# Nanobody mutations at an acidic, helical site on a Fido domain-containing protein

Covering a hydrophobic patch is difficult when carboxylates lie beside it, because charged groups pay a price for losing their water. The mostly helical site on this bacterial Fido domain-containing protein posed that problem, with aliphatic side chains interspersed among glutamates and aspartates. All structures and binding effects described here were computed, not measured.

Target sequence: MRFLSLEEVIIIHDDQIERYGGSHGIRDLFLLESAIARLQTTFGGTDLYPSIFLKAAVLAHSLIKNHAFVDGNKRTGTVSMLVFLEINEYKLNISQKKLVEIILKVESGKWSLERFKKTIDINSSKIVK

Starting nanobody sequence: QVQLVESGGGMVQPGGSLRLSCAASGFTVGSSAMSWVRRAPGKGPEWVSTIIKYNNYTSYADSVKGRFTISRDNAKNTLYLQMNSLKPEDTALYYCARLTLIIGYTLEYHWGQGTQVTVSS

Predicted complex (target, then binder):
Amino acid sequence: MRFLSLEEVIIIHDDQIERYGGSHGIRDLFLLESAIARLQTTFGGTDLYPSIFLKAAVLAHSLIKNHAFVDGNKRTGTVSMLVFLEINEYKLNISQKKLVEIILKVESGKWSLERFKKTIDINSSKIVK
Amino acid sequence: QVQLVESGGGMVQPGGSLRLSCAASGFTVGSSAMSWVRRAPGKGPEWVSTIIKYNNYTSYADSVKGRFTISRDNAKNTLYLQMNSLKPEDTALYYCARLTLIIGYTLEYHWGQGTQVTVSS
Repeated sequence: MRFLSLEEVIIIHDDQIERYGGSHGIRDLFLLESAIARLQTTFGGTDLYPSIFLKAAVLAHSLIKNHAFVDGNKRTGTVSMLVFLEINEYKLNISQKKLVEIILKVESGKWSLERFKKTIDINSSKIVK
Repeated sequence: QVQLVESGGGMVQPGGSLRLSCAASGFTVGSSAMSWVRRAPGKGPEWVSTIIKYNNYTSYADSVKGRFTISRDNAKNTLYLQMNSLKPEDTALYYCARLTLIIGYTLEYHWGQGTQVTVSS
């Protein structure tokens, strides 16, 4: 299983600000590092987030909620999740419009992490090639 | 077309210094995240340092921290690596690299051909 580095997430943020606007900058580097490291958290030697789809959900949720960047946290969290899935040979098959709606529900707390993970799982397919 | 050409390598004694250069074309160095990566004989690639466009954020591998400095000159479209207090374990082929996110959410790496650094008595 491949994980995104701190530098890779910052590059994703940089790209999203460049393409769609907003302010550059990391507000809190520790919160950014924590969001990325969380995916590999163990409890009593057991992986706390054992599935790719749960890890993808946790990555997006943590980046969105931690507000580690000055701006673009929702976009960065969403795209980082998509890149994480892709480098692990999965594609999320959800329209852009529906994905935005889901991300807003995650941000507001209307969707639980479990519901978010299930939606990612059901709508992801293995990349054949 | 993206092209990266490294230079400035050579043979140097332990404790010596070198400055590596990476001339870029087909994109602006100042608008991209740029890295140095090295490959020692018989080993896989090792990340050395990264410079990111905004806030002049720089980061270094622990093995080079305090000895190496990444920088860029946007007017010359060139990336640099200043290497001081060189050790035999720094002997490697040094590549500069551009990391980009392309449409379809793929991380893409572009590499030069590298410049050889040899540190020995």

Residues were numbered sequentially along each chain, without an antibody numbering scheme. At each step, a script mutated the current lead, the best design up to that point, and the variant was compared with it.

## Step 1: Y54F and Y109R

Y54F with Y109R was predicted to diminish binding, and the starting design remained the current lead. Binder Tyr54 in CDR2 had rested against target Asp14 and His24 and hydrogen-bonded to Glu18, while Tyr109 in CDR3 had hydrogen-bonded to target Glu8. Losing the tyrosine hydroxyls may have mattered, but the variant could not be placed reliably.

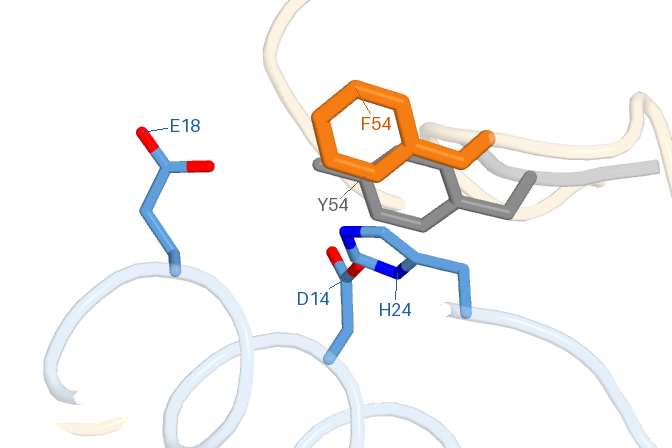
Y54F near target Asp14, Glu18 and His24, with the old side chain gray, the new one orange and target residues blue. Throughout, dashed lines are the polar contacts of just the one model drawn; the description keeps to bonds found in a majority of the models.

## Step 2: A33Y and N56R

Computed binding went up with A33Y and N56R, and both were carried forward. In CDR1, Ala33 had touched only target Ile11; tyrosine kept that contact, packed against Asp14 and hydrogen-bonded to Asp14 and the Asp15 backbone. In CDR2, Asn56 had lacked a stable partner, whereas arginine formed salt bridges with target Asp14 and Glu18 and met His24 through packing and a hydrogen bond.

Nearby, binder Ile52 moved from target Ile10 to Asp14, and binder Tyr54 left target His24. The longer side chains probably reached the acidic patch better, although neither was tested alone.

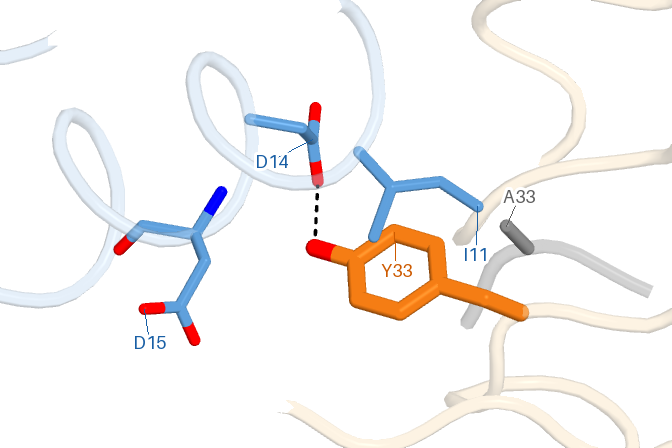
A33Y beside target Ile11, Asp14 and Asp15.

## Step 3: K53P and T106R

K53P and T106R were predicted to stabilize the complex and joined the current lead. In CDR2, Lys53 had formed a salt bridge with target Glu18, while proline only grazed Asp14. In CDR3, Arg106 lay against target Glu86, as threonine had. These contacts did not explain the gain, though a stiffer loop or a positive charge near Glu86 might have helped.

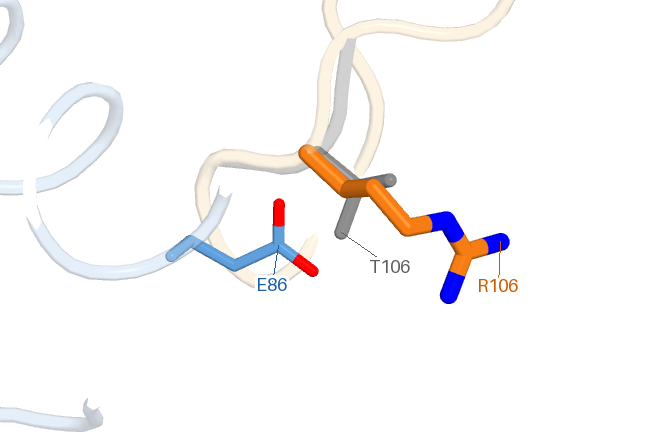
T106R beside target Glu86.

## Step 4: N55D and Y105F

With N55D and Y105F, the modelled interaction became much weaker, and the pair was discarded. Asn55 in CDR2 had made no persistent contact, while Tyr105 in CDR3 had covered target Val79, Leu82 and Val83 and hydrogen-bonded to Gln96. No dependable binding geometry emerged. The added negative charge, the missing hydroxyl or both could have been responsible.

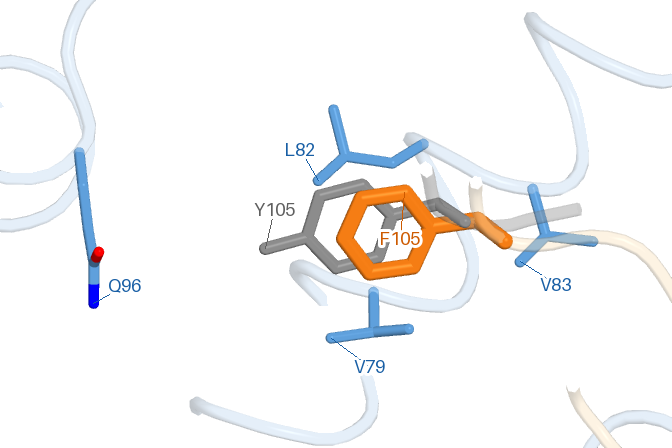
Y105F with target Val79, Leu82, Val83 and Gln96.

## Step 5: Y33E and L107M

Y33E plus L107M was predicted to destabilize the complex severely, so the current lead stood. Binder Tyr33 had engaged target Ile11, Asp14 and Asp15, and Leu107 in CDR3 had leaned on target Glu8 and Val83. The variant's placement was uncertain. Glutamate was plausibly repelled by the aspartates, but methionine's share was unknown.

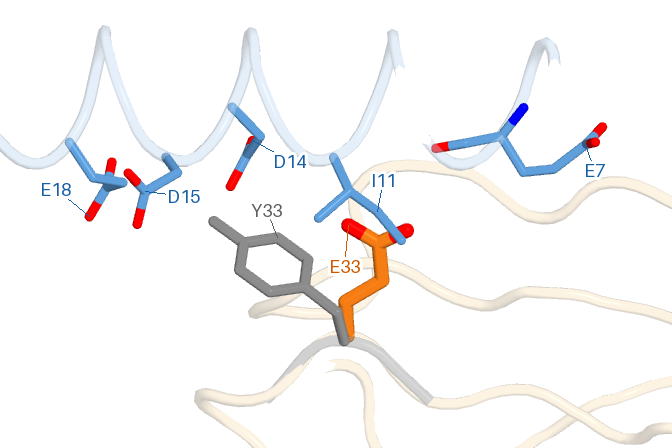
Y33E, superimposed on the earlier pose, near target Ile11, Asp14 and Asp15.

## Step 6: L99I

L99I alone was predicted to boost binding and was retained. This CDR3 residue packed against target Ile11 both before and after, so the contacts offered no explanation. Isoleucine branches closer to the backbone than leucine and may have fitted the same hydrophobic surface more snugly.

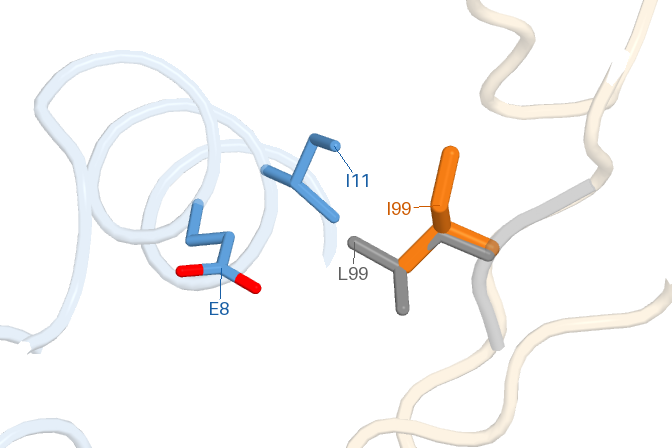
L99I near target Glu8 and Ile11.

## Step 7: L101N and Y109M

Computed binding went down sharply with L101N and Y109M, and neither CDR3 mutation was kept. Binder Leu101 had lain against target Asp15, its backbone hydrogen-bonded to Arg19, while binder Tyr109 had bonded to target Glu8. The new contacts could not be assigned reliably. Asparagine offered less nonpolar surface and methionine lacked a hydroxyl, either of which might have hurt.

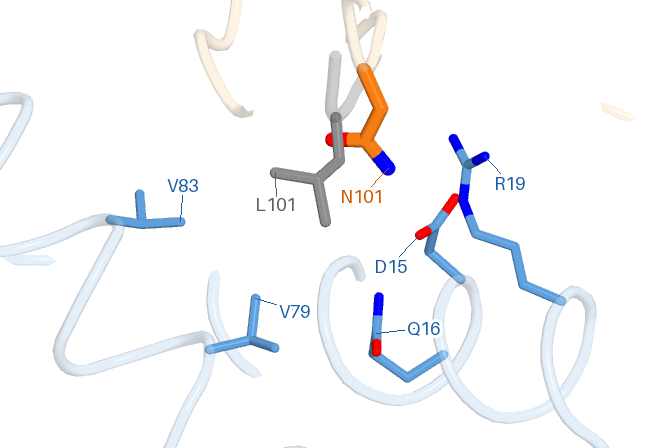
L101N, overlaid on the earlier pose, near target Asp15, Gln16 and Arg19.

## Step 8: R56N and Y105N

R56N and Y105N made the modelled interaction far weaker and were rejected. The complex had no trustworthy arrangement. Asparagine was probably too short to replace binder Arg56 at target Asp14, Glu18 and His24, and it had no charge for salt bridges. At binder position 105, it offered no ring to cover target Val79, Leu82 and Val83.

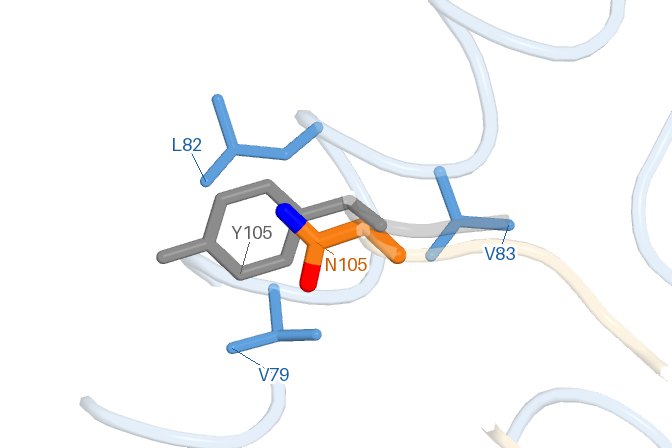
Y105N beside target Val79, Leu82 and Val83.

## Step 9: P53E

P53E by itself was predicted to diminish binding greatly and was dropped. Binder Pro53 had brushed target Asp14, whereas glutamate found no lasting partner. Binder Arg56 also lost its salt bridges to target Asp14 and Glu18 and its packing against His24. New contacts, from binder Ile52 to target Ile10 and Ile11 and from binder Tyr54 to target Glu18, did not compensate. Unlike lysine or proline, glutamate may have pushed CDR2 out of position through repulsion from the acidic helix.

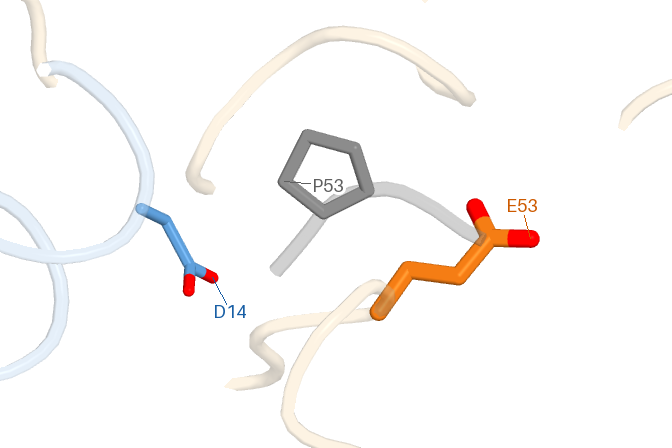
P53E near target Asp14.

## Step 10: R56K and Y105N

Combining R56K with Y105N sent computed binding steeply down, leaving the current lead unchanged. Lysine preserved the charge with which binder Arg56 had met target Asp14 and Glu18, but not its broad hydrogen-bonding group. The variant could not be positioned with confidence. Because Y105N again removed the ring facing target Val79, Leu82 and Val83, it remained unclear whether lysine could serve.

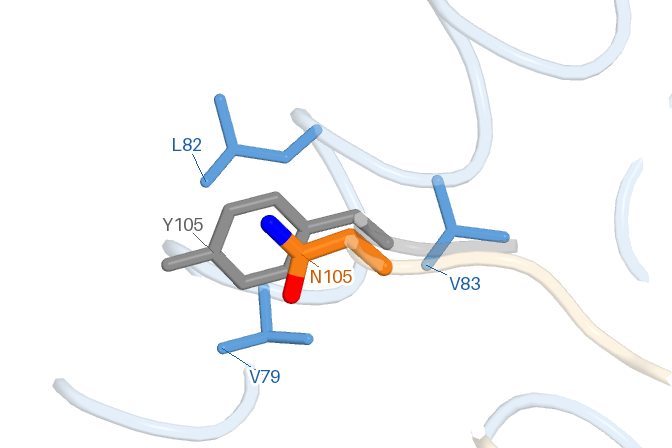
Y105N with target Val79, Leu82 and Val83.

## Step 11: T50K and R106H

T50K and R106H were predicted to destabilize the complex markedly and were set aside. Thr50 in CDR2 had sat against target Glu7, and binder Arg106 against target Glu86. No reliable pose was found. Lysine might have been too bulky despite its complementary charge, and mostly neutral histidine might have lost an attraction to Glu86.

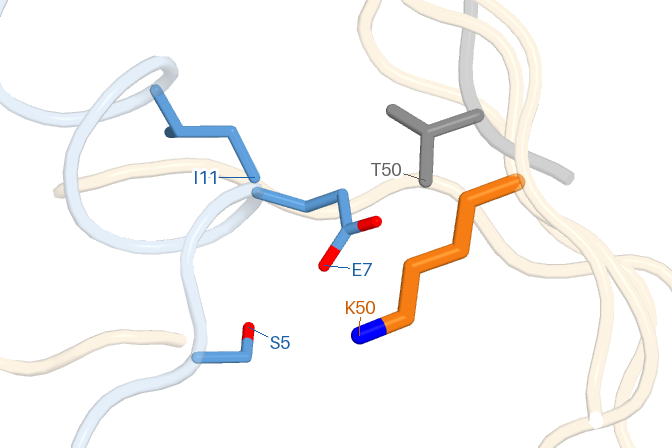
T50K near target Ser5, Glu7 and Ile11.

## Step 12: Y57M and R106L

The modelled interaction got much weaker with Y57M and R106L, which were not adopted. Tyr57 in CDR2 had covered target Ile10 and Ile26, and binder Arg106 had touched target Glu86; neither replacement held a consistent contact. The nanobody shifted, and its Tyr105 lost target Val83, suggesting that one or both original residues had helped set its orientation.

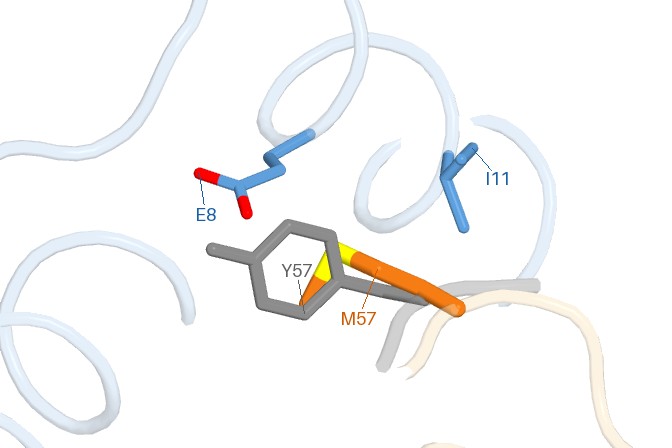
Y57M near target Glu8 and Ile11, with the old binder superimposed on the new pose.

## Step 13: I52T and L101F

I52T with L101F was predicted to diminish binding substantially, and the current lead was kept. Binder Ile52 had packed against target Asp14, but the smaller threonine made no regular contact. Binder Phe101 reached target Ile11 and Ile12 as well as Asp15, yet lacked leucine's backbone hydrogen bond to Arg19. The broader packing apparently did not offset these losses.

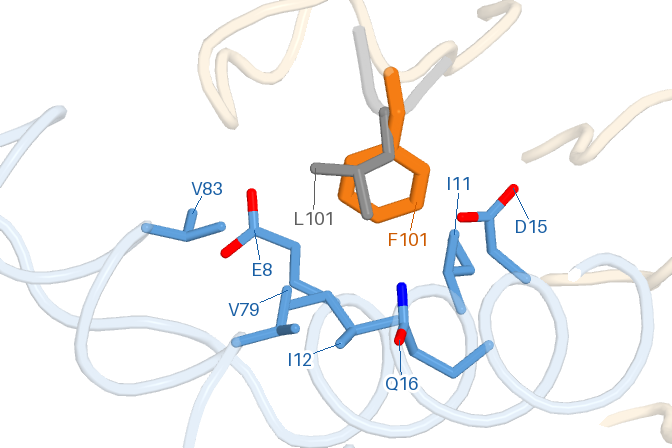
L101F among target Ile11, Ile12 and Asp15.

## Step 14: I52T and Y105F

Computed binding fell heavily with I52T and Y105F, and both were discarded. Binder Thr52 left target Asp14 and only skimmed Ile10, while binder Phe105 still covered target Val79, Leu82 and Val83. Elsewhere, the binder lost its Tyr33 hydrogen bond to the target Asp15 backbone, its Thr50 contact with Glu7 and its Arg56 salt bridge to Asp14. Ile52 may have braced these neighbors, although I52T was never tested alone.

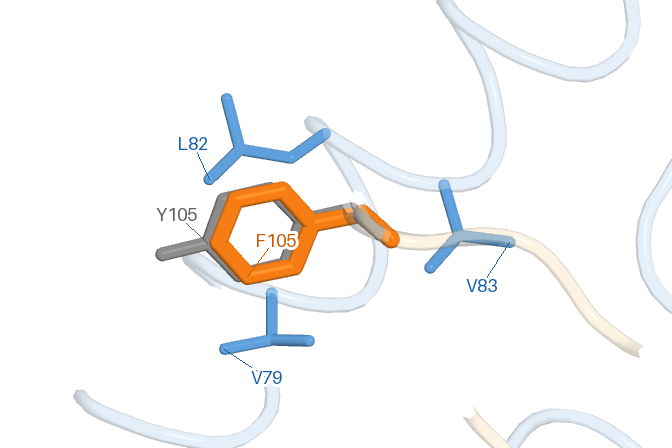
Y105F against target Val79, Leu82 and Val83.

## Step 15: Y33D and Y57F

Y33D and Y57F were predicted to destabilize the complex strongly and were not retained. Binder Asp33 still touched target Ile11 and Asp14, but lost tyrosine's hydrogen bonds and brought a like charge close to Asp14. Binder Phe57 kept target Ile10 and exchanged Ile26 for Leu6 and Leu29.

Binder Ile52, Tyr54 and Asn55 gained contacts with target Ile10, His24 and the Gly25 backbone, respectively, while binder Arg56 lost its salt bridges and its packing against His24. Charge repulsion was a plausible contributor, as with Y33E.

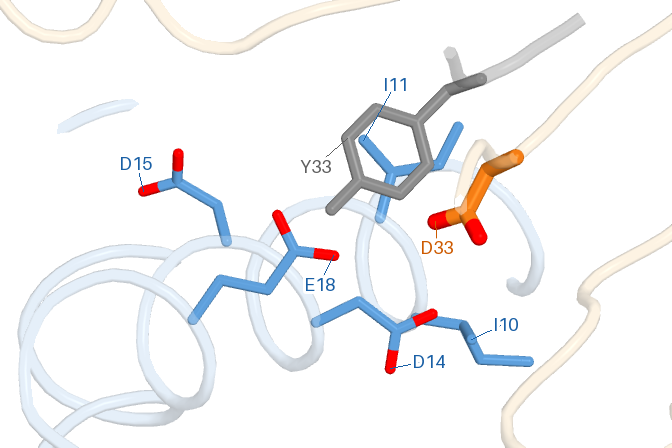
Y33D near target Ile11, Asp14 and Asp15.

## The final design: A33Y, K53P, N56R, L99I and T106R

The design from step 6 was the best overall. It had a confidently modelled interface and was predicted to bind far better than the starting nanobody.

Final sequence: QVQLVESGGGMVQPGGSLRLSCAASGFTVGSSYMSWVRRAPGKGPEWVSTIIPYNRYTSYADSVKGRFTISRDNAKNTLYLQMNSLKPEDTALYYCARITLIIGYRLEYHWGQGTQVTVSS

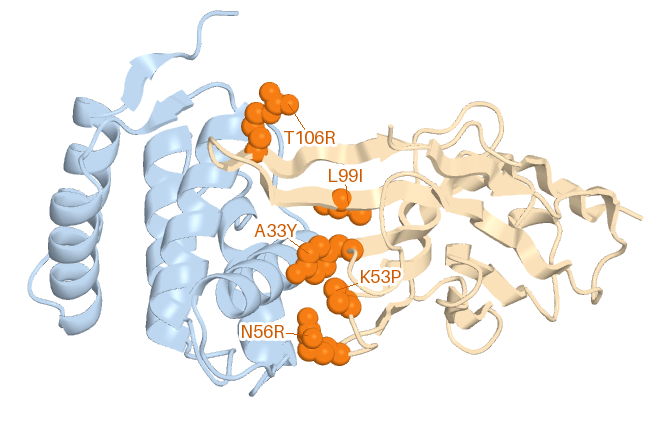
The final complex, with the target pale blue, the binder pale orange and side chains that differ from the start as orange spheres.

## What the predictions favored

Along the target's acidic helix, the predictions favored hydrogen-bond donors with reach: binder Tyr33 at Asp14 and Asp15, and binder Arg56 at Asp14 and Glu18. On nonpolar surfaces, they favored binder Ile99 over leucine against target Ile11, and retained the binder's aromatic Tyr57 on Ile10 and Ile26 and Tyr105 on Val79, Leu82 and Val83. The preferred binder also had compact Thr50, aliphatic residues at 52, 101 and 107, Pro53 together with Arg106, and a Tyr109 hydrogen bond to target Glu8. Most of these preferences rested on paired mutations, so individual contributions remained uncertain.

The predictions disfavored added carboxylates in CDR1 and CDR2, most clearly at position 53 and, in paired mutations, at 33 and 55. They also disfavored variants that put small polar residues at packing positions, or that gained new contacts while giving up the hydrogen bonds and salt bridges to target Asp14, Glu18 or Arg19.